Tuning a nanobody against a DUF6455 domain-containing protein

The target is a DUF6455 domain-containing protein from Rhodobacterales: MYRHMWLTHEVARSVGVDLSAAMHDRSLDPRRYSEIVTKCRASGCDRACALHLSTLKNGQQEQVQDYCANKDLIDRLSKLKEQP

The starting binder is a nanobody: QVQLVESGGGLAKPGGSLRLSCVATGTSVKISVMGWYRQAPGKDRELVAEIYSRGRAIYADSVKGRFTISRDDAKNAVYLQMSDLKSEDTAVYYCNIFIFLSKYIVDDYDNYWGQGTRVTVSS

Co-folded model of the target and the binder:
């Protein structure tokens, strides 16, 4: 639980998304958050994800990597954050 | 009903330039994320560039420094200026418009795709 939760938050942070803040402002429903963590745990991509995160300059990337099970949702949160 | 009309594709020589255009009808693009994707034969569709409503642009590494995305919200349009074209840029290019239906709800959105415009770069 903790490793996959931590990785999920770090992936989101790498594209400028704070998942805790998104739940607080209601752009992300807590049920959807539970699904994100469950998807990360079930996908088995955690080793590749952790390795890629370790290569990021200042922990930042422009979009989530294609192997990530949560790419679509996290990229959508990033797009929502960029709205006026 | 939303429609996306792409134009500007065609044949180019290596080192040449093309400008792709996509005009949306049936919606406002002010609060959208607009972009271009491409798909070469036998490959998965990949992001080329996208531009956010506030103007921040994201590019694939393979096109950085050669391609420029821009938007004109008054015309409901997104453009891709392609320069220094290479044979590996050969693909069908798709316009994409992503529109949130709510300011605060991540799951409340529409996603639209154009029919594609072919770009061929060959000597």
């Amino acid at each position: 639980m903790y490793r996959h939760m931590w990785l999920t938050h770090e992936v989101a942070r790498s594209v400028g998304v704070d998942l805790s803040a998104a739940m607080h402002d209601r752009s992300l429903d807590p049920r959807r958050y539970s699904e994100i963590v469950t998807k990360c745990r079930a996908s088995g991509c955690d080793r590749a994800c952790a390795l890629h995160l370790s290569t990021l300059k200042n922990g930042q990337q422009e979009q989530v990597q294609d192997y990530c099970a949560n790419k679509d949702l996290i990229d959508r949160l990033s797009k929502l954050k960029e709205q006026p | 009903q939303v429609q996306l009309v792409e134009s500007g594709g065609g044949l180019a020589k290596p080192g040449g330039s093309l400008r792709l255009s996509c005009v949306a009808t049936g919606t406002s693009v002010k609060i959208s994320v607009m972009g271009w994707y491409r798909q070469a034969p036998g490959k998965d569709r990949e992001l080329v560039a996208e531009i956010y409503s506030r103007g921040r642009a994201i590019y694939a590494d393979s096109v950085k420094g050669r391609f420029t995305i821009s938007r004109d919200d008054a015309k409901n349009a997104v453009y891709l200026q392609m320069s220094d074209l290479k044979s590996e840029d050969t693909a069908v290019y798709y316009c994409n418009i992503f529109i949130f239906l709510s300011k605060y709800i991540v799951d409340d959105y529409d996603n639209y795709w154009g029919q594609g415009t072919r770009v061929t770069v060959s000597s």

The site comprises the target's helical residues Arg32, Leu73, Asp75 to Leu80 and Glu82, with loop residues Arg26 to Leu28, Glu62, Gln63, Gln83 and Pro84. Numbering runs sequentially along each chain, without an antibody scheme. All structures and effects on binding here are computed predictions, not laboratory measurements.

Each mutant is made from the best design so far, the working design. Initially that is the starting nanobody, which cannot be placed on the target with confidence.

Against this baseline, Phe98Tyr with Lys103Asp leaves predicted affinity about level. These mutations add a hydroxyl and reverse a charge in CDR3, the third binding loop. Placement stays uncertain, and neither is kept.

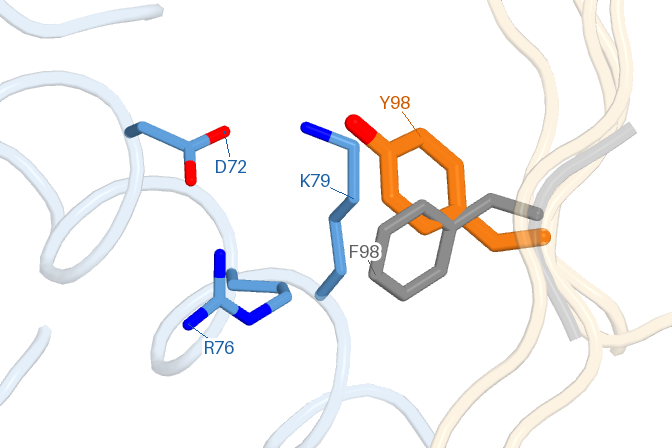
Phe98Tyr, with the old side chain gray, the new one orange, and target Asp72, Arg76 and Lys79 blue. Dashes in these pictures mark polar contacts in a single prediction; the text follows the consensus of the predictions, so the two can differ.

The mutant Ile31Ala with Phe100Ser is predicted to bind more loosely than the working design. Shrinking these CDR1 and CDR3 side chains removes hydrophobic surface, a plausible cost, though there are no reliable contacts to confirm it.

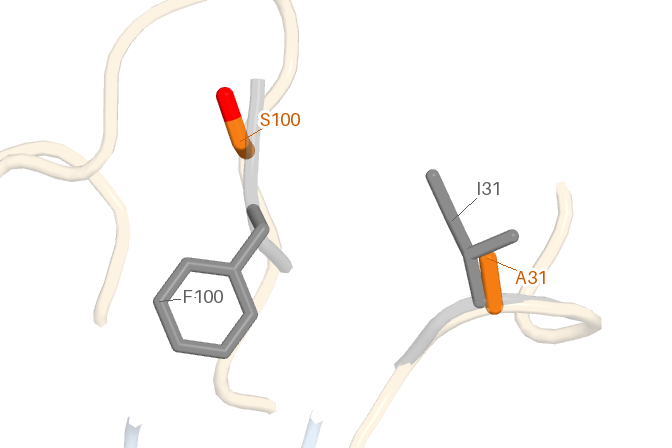
Ile31Ala and Phe100Ser, with the old binder laid onto the new pose and no target residue near enough to draw.

If Ser53Asp and Arg54His go in, the working design is expected to remain the better binder. The pair makes CDR2 more negative, but without a dependable pose the cause is unclear.

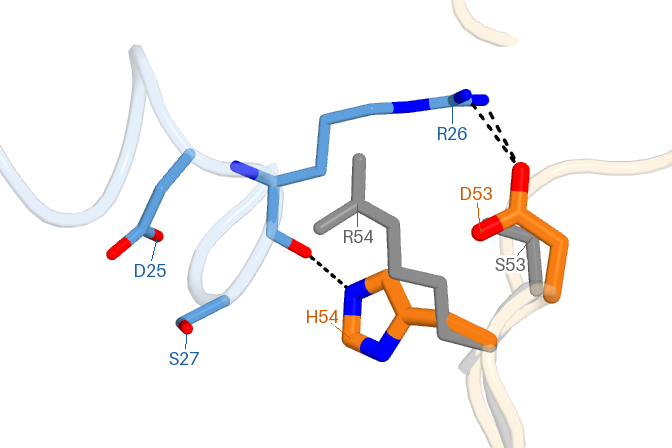
Ser53Asp and Arg54His near target Asp25, Arg26 and Ser27, with the old binder laid onto the new pose.

Next comes Asp107Asn, and predicted affinity worsens. Asparagine keeps the shape of this CDR3 residue but not its charge, so the charge probably matters, although neither design docks convincingly.

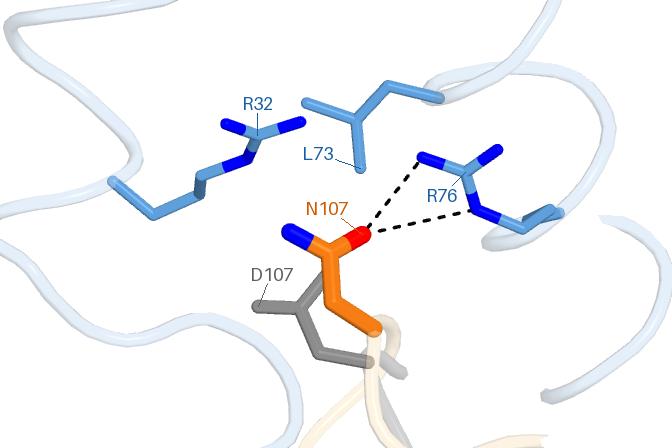
Asp107Asn with target Arg32, Leu73 and Arg76.

Relative to the working design, Tyr52Ala with Arg56Trp lowers computed affinity. CDR2 loses a ring at one position and trades a positive charge for a bulky ring at another. Placement is too uncertain to say which hurts.

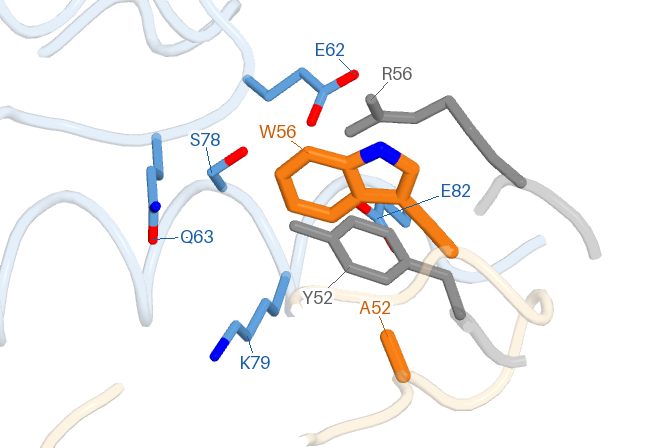
Tyr52Ala and Arg56Trp with target Glu62, Gln63, Ser78, Lys79 and Glu82.

Val33Gly is modelled as binding about on par with the working design. Removing this small CDR1 side chain does not settle the pose, and the starting sequence stays.

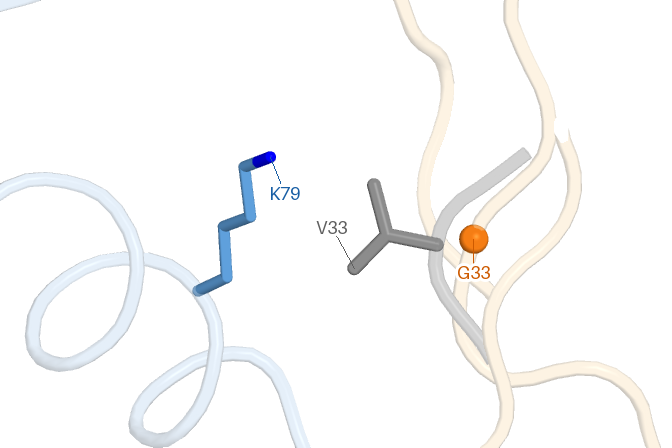
Val33Gly with target Lys79.

With Ile31Asp and Ser102Arg in place, the mutant is predicted to outperform the working design. A credible pose now appears, in which the backbone of Asp31 in CDR1 hydrogen-bonds to target Gln83, while Arg102 in CDR3 makes no lasting contact. A backbone bond does not require aspartate, so the contacts leave the gain largely unexplained. Both mutations are carried forward.

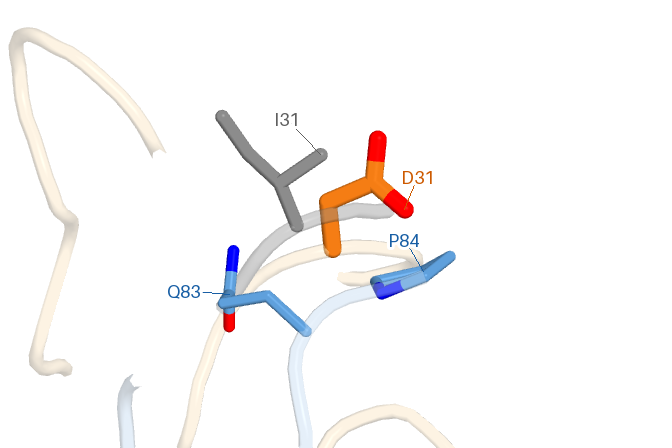
Ile31Asp with target Gln83 and Pro84.

Now take Glu50Thr with Asp107Ala: predicted affinity worsens sharply. In the working design, Glu50 in CDR2 forms a salt bridge with target Lys79, and Asp107 pairs with target Arg32 and Arg76. Without these acids the pose becomes unreliable again. Their shares cannot be separated, but a need to complement this basic patch would also explain Asp107Asn.

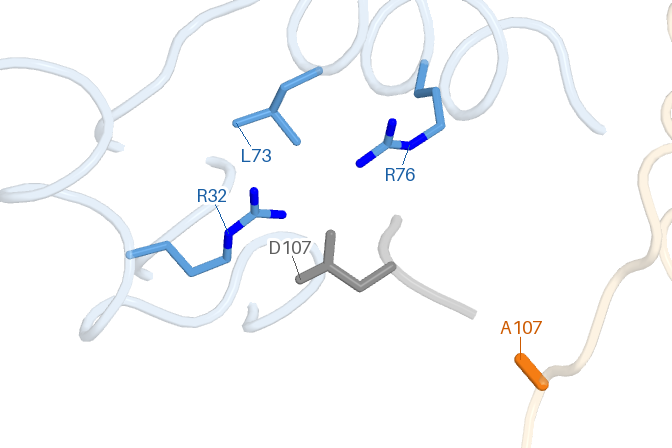
Asp107Ala, laid onto the earlier design's pose, with target Arg32, Leu73 and Arg76.

Compared with the working design, Tyr52Arg greatly raises predicted affinity. The CDR2 tyrosine rests against target Lys79 and Glu82. Arginine keeps that packing, forms a salt bridge with Glu82, and lies against target Ser78, hydrogen-bonding to its side chain and backbone. Elsewhere, binder Asp31 gains packing with target Pro84, and binder Ser53 a hydrogen bond to target Gln83. Arginine probably suits this spot because its long stem can replace the ring's packing while its charged tip reaches polar partners. It joins the working design.

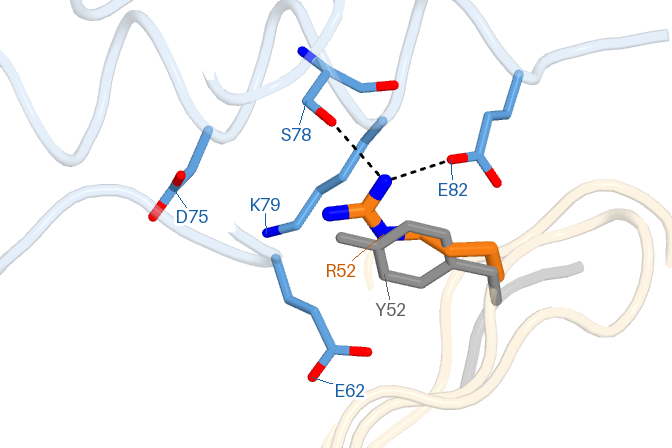
Tyr52Arg with target Glu62, Asp75, Ser78, Lys79 and Glu82.

The CDR3 mutant Phe100Tyr with Tyr104Leu is expected to bind far more loosely. Tyr100 retains phenylalanine's packing against target Lys79, Leu80 and Gln83, and adds a hydrogen bond to the backbone of target Arg76. Position 104 exchanges a hydrogen bond to the target's Pro84 backbone for a backbone pairing with its Ser27, and binder Ser53 loses its bond to Gln83. New hydrogen bonds need not pay, perhaps because burying a hydroxyl or shifting the loop costs more.

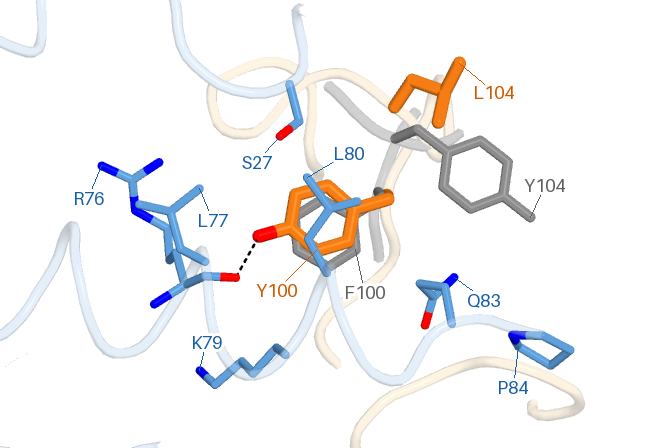
Phe100Tyr and Tyr104Leu with target Ser27, Arg76, Leu77, Lys79, Leu80, Gln83 and Pro84.

If Asp31Ile and Leu101Arg are introduced, predicted binding roughly matches the working design. The restored isoleucine only grazes target Gln83, giving up the backbone bond there and the packing against target Pro84. Binder Ser53 also loses its bond to Gln83, while CDR3 position 101 has no stable contact either way. The lost contacts appear dispensable, but the pair is not adopted.

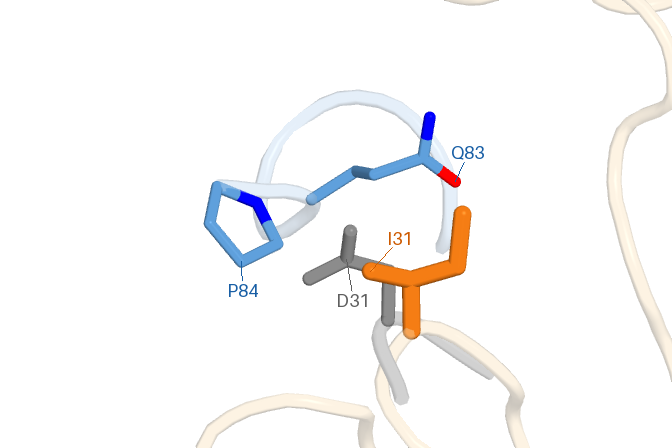
Asp31Ile with target Gln83 and Pro84.

For Asp31Thr with Tyr59Glu, computed affinity is about maintained. Threonine still leans on target Pro84 but lacks the Gln83 bond, and CDR2 position 59 only brushes target Glu62 before and after. Binder Arg52 loses its bond to the target's Ser78 backbone, and binder Ser53 its bonds to Glu82 and Gln83, apparently at little cost. The working design is unchanged.

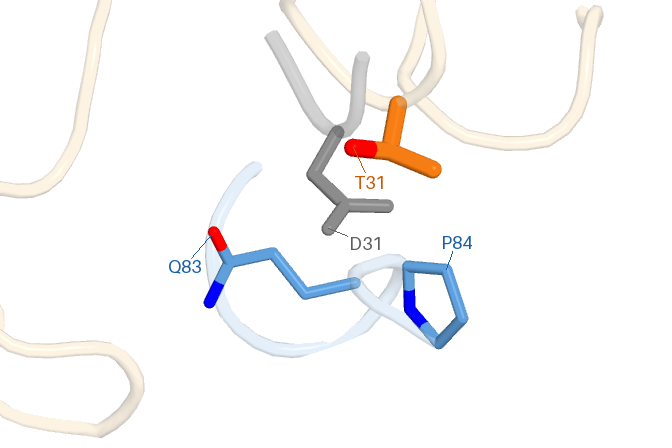
Asp31Thr with target Gln83 and Pro84.

Against the same baseline, Phe100Arg with Tyr104Arg lowers predicted affinity steeply. Beforehand, Phe100 covers target Lys79, Leu80 and Gln83, and Tyr104 bonds to the backbone of target Pro84. Afterwards no trustworthy pose remains. Replacing rings with positive charges plausibly sacrifices packing and brings repulsion from the target's basic helix.

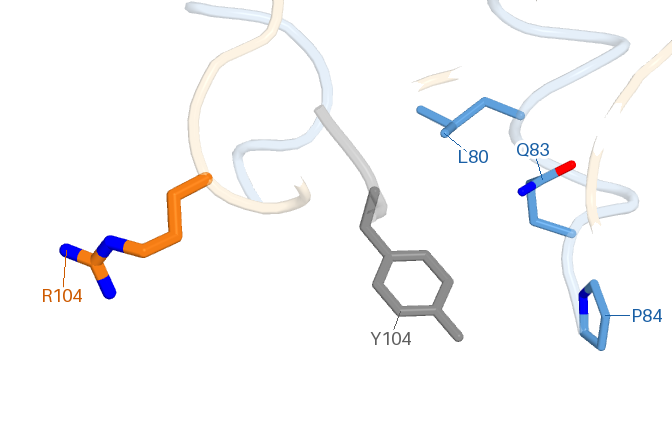
Tyr104Arg, laid onto the earlier design's pose, with target Leu80, Gln83 and Pro84.

Arg54Gly with Val106Phe gives a much looser predicted binder. Val106 in CDR3 nestles among target Ser27, Leu28, Leu73, Arg76 and Leu77, its backbone hydrogen-bonded to Ser27 and Arg76. Phenylalanine reaches target Arg32 and Leu80 but loses those bonds, perhaps by pushing the loop outward. In CDR2, glycine gives up Arg54's packing against target Pro84, Arg52 loses its packing against target Ser78, and Ser53 loses its hydrogen bonds. Either mutation could be responsible.

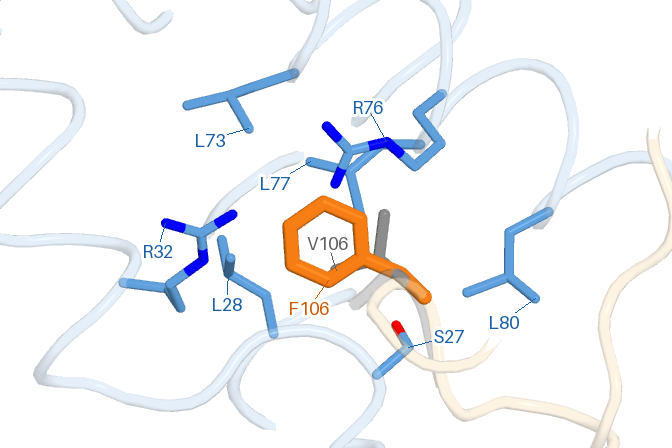
Val106Phe with target Ser27, Leu28, Arg32, Leu73, Arg76, Leu77 and Leu80.

If Ala57Pro is made, the working design remains the better predicted binder. Both residues merely skim target Glu62, so contacts do not explain the decline. Proline may strain the CDR2 backbone.

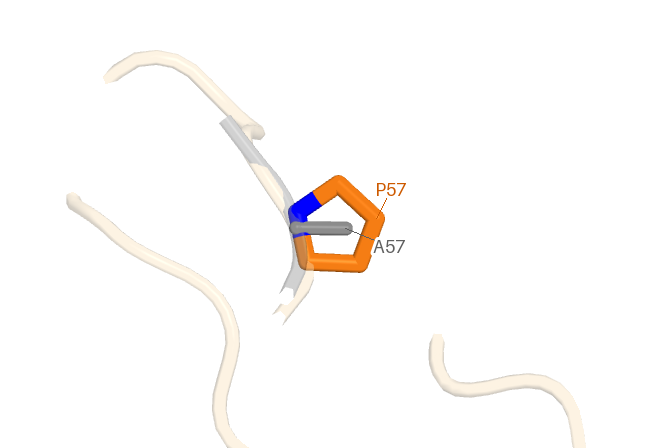
Ala57Pro, with no target residue near enough to draw.

Consider Ser53Ala with Lys103Pro: predicted affinity improves. Alanine gives up serine's hydrogen bonds to target Gln83 and the Glu82 backbone, and sits only lightly against that region. Position 103 has no persistent contact before or after, yet its neighbour Tyr104 now packs against target Leu80 and Gln83 and hydrogen-bonds to Gln83, while binder Val106 loses its packing with target Ser27. Proline may hold CDR3 in a useful shape, though neither mutation is tested alone. Both enter the working design.

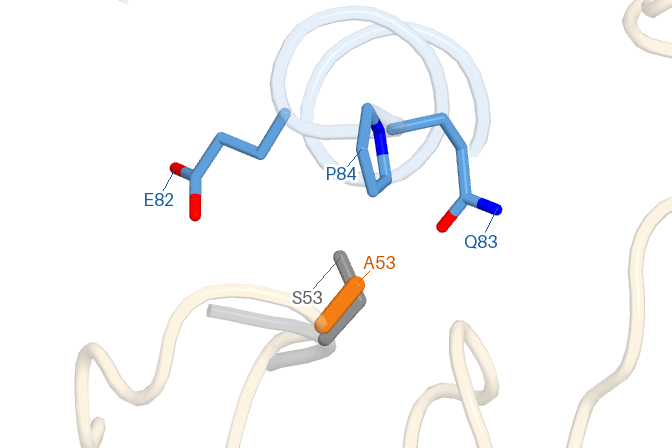
Ser53Ala with target Glu82, Gln83 and Pro84.

From this new baseline, Val106Phe alone lowers modelled affinity greatly. The ring reaches target Arg32, but valine's contact with target Leu28 and its backbone bonds to Ser27 and Arg76 disappear. Binder Tyr104 loses its Leu80 packing and Gln83 bond, although binder Phe100 gains contact with target Arg76. This mutation is therefore damaging by itself, probably because the ring is too bulky to let the backbone lie close.

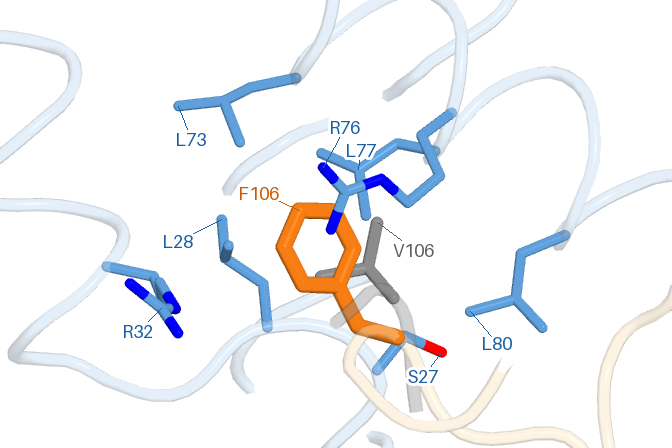
Val106Phe with target Ser27, Leu28, Arg32, Leu73, Arg76, Leu77 and Leu80.

The CDR2 mutant Arg54Tyr with Arg56Lys is predicted to bind far more weakly than the working design. Tyr54 packs against target Glu82, which Arg54 only grazes, but Lys56 fails to keep Arg56's salt bridge to that glutamate. Binder Arg52 also loses its packing and backbone bond with target Ser78, and binder Phe98 its packing with target Lys79. Lysine may lack the necessary reach, or tyrosine may crowd the site.

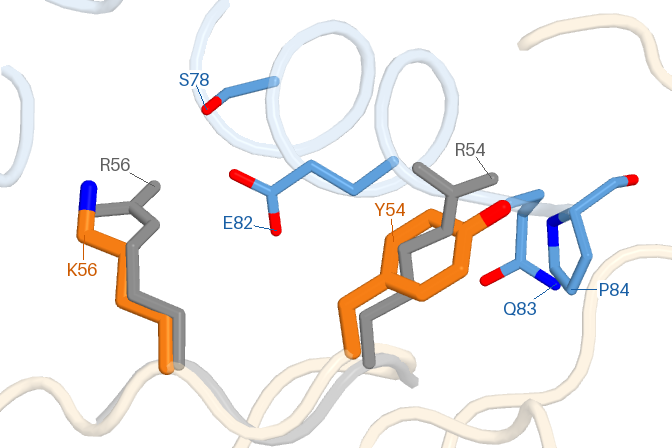
Arg54Tyr and Arg56Lys with target Ser78, Glu82, Gln83 and Pro84.

The best design overall carries Ile31Asp, Tyr52Arg, Ser53Ala, Ser102Arg and Lys103Pro: QVQLVESGGGLAKPGGSLRLSCVATGTSVKDSVMGWYRQAPGKDRELVAEIRARGRAIYADSVKGRFTISRDDAKNAVYLQMSDLKSEDTAVYYCNIFIFLRPYIVDDYDNYWGQGTRVTVSS

It is predicted to bind far better than the start, with moderate confidence in the modelled interface.

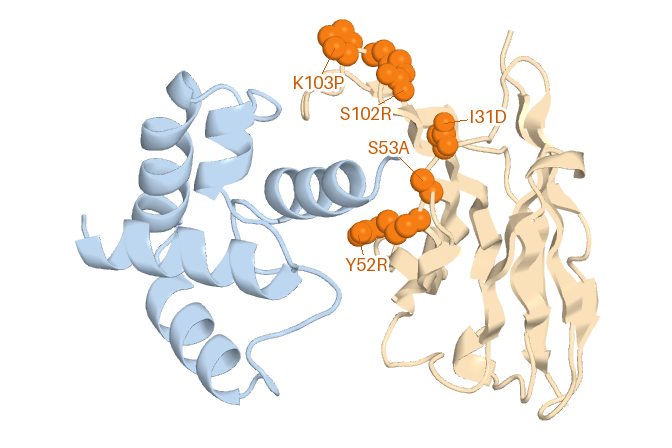
The final complex, with the target pale blue, the binder pale orange, and side chains that differ from the start as orange spheres.

For this target, the predictions favor matching charge patch by patch. Acids at binder positions 50 and 107 face target Lys79 and the Arg32 and Arg76 pair, respectively. Arginines at 52 and 56 meet target Glu82, with Arg52 the clearest individual gain. Framework Lys64 also pairs with target Glu62, though its importance is untested.

They also favor close packing by CDR3: a compact hydrophobic valine at 106 against target Leu28, Leu73 and Leu77, its backbone free to hydrogen-bond, and aromatic Phe100 and Tyr104 around target Leu80 and Gln83, possibly helped by proline at 103. Binder position 31 appears tolerant, and the hydrogen bonds from 53 expendable. The predictions argue against neutralizing Asp107, a bulky ring at 106 and proline at 57. On the evidence of paired mutations only, they also discourage replacing Glu50, Arg56, Phe100 or Tyr104.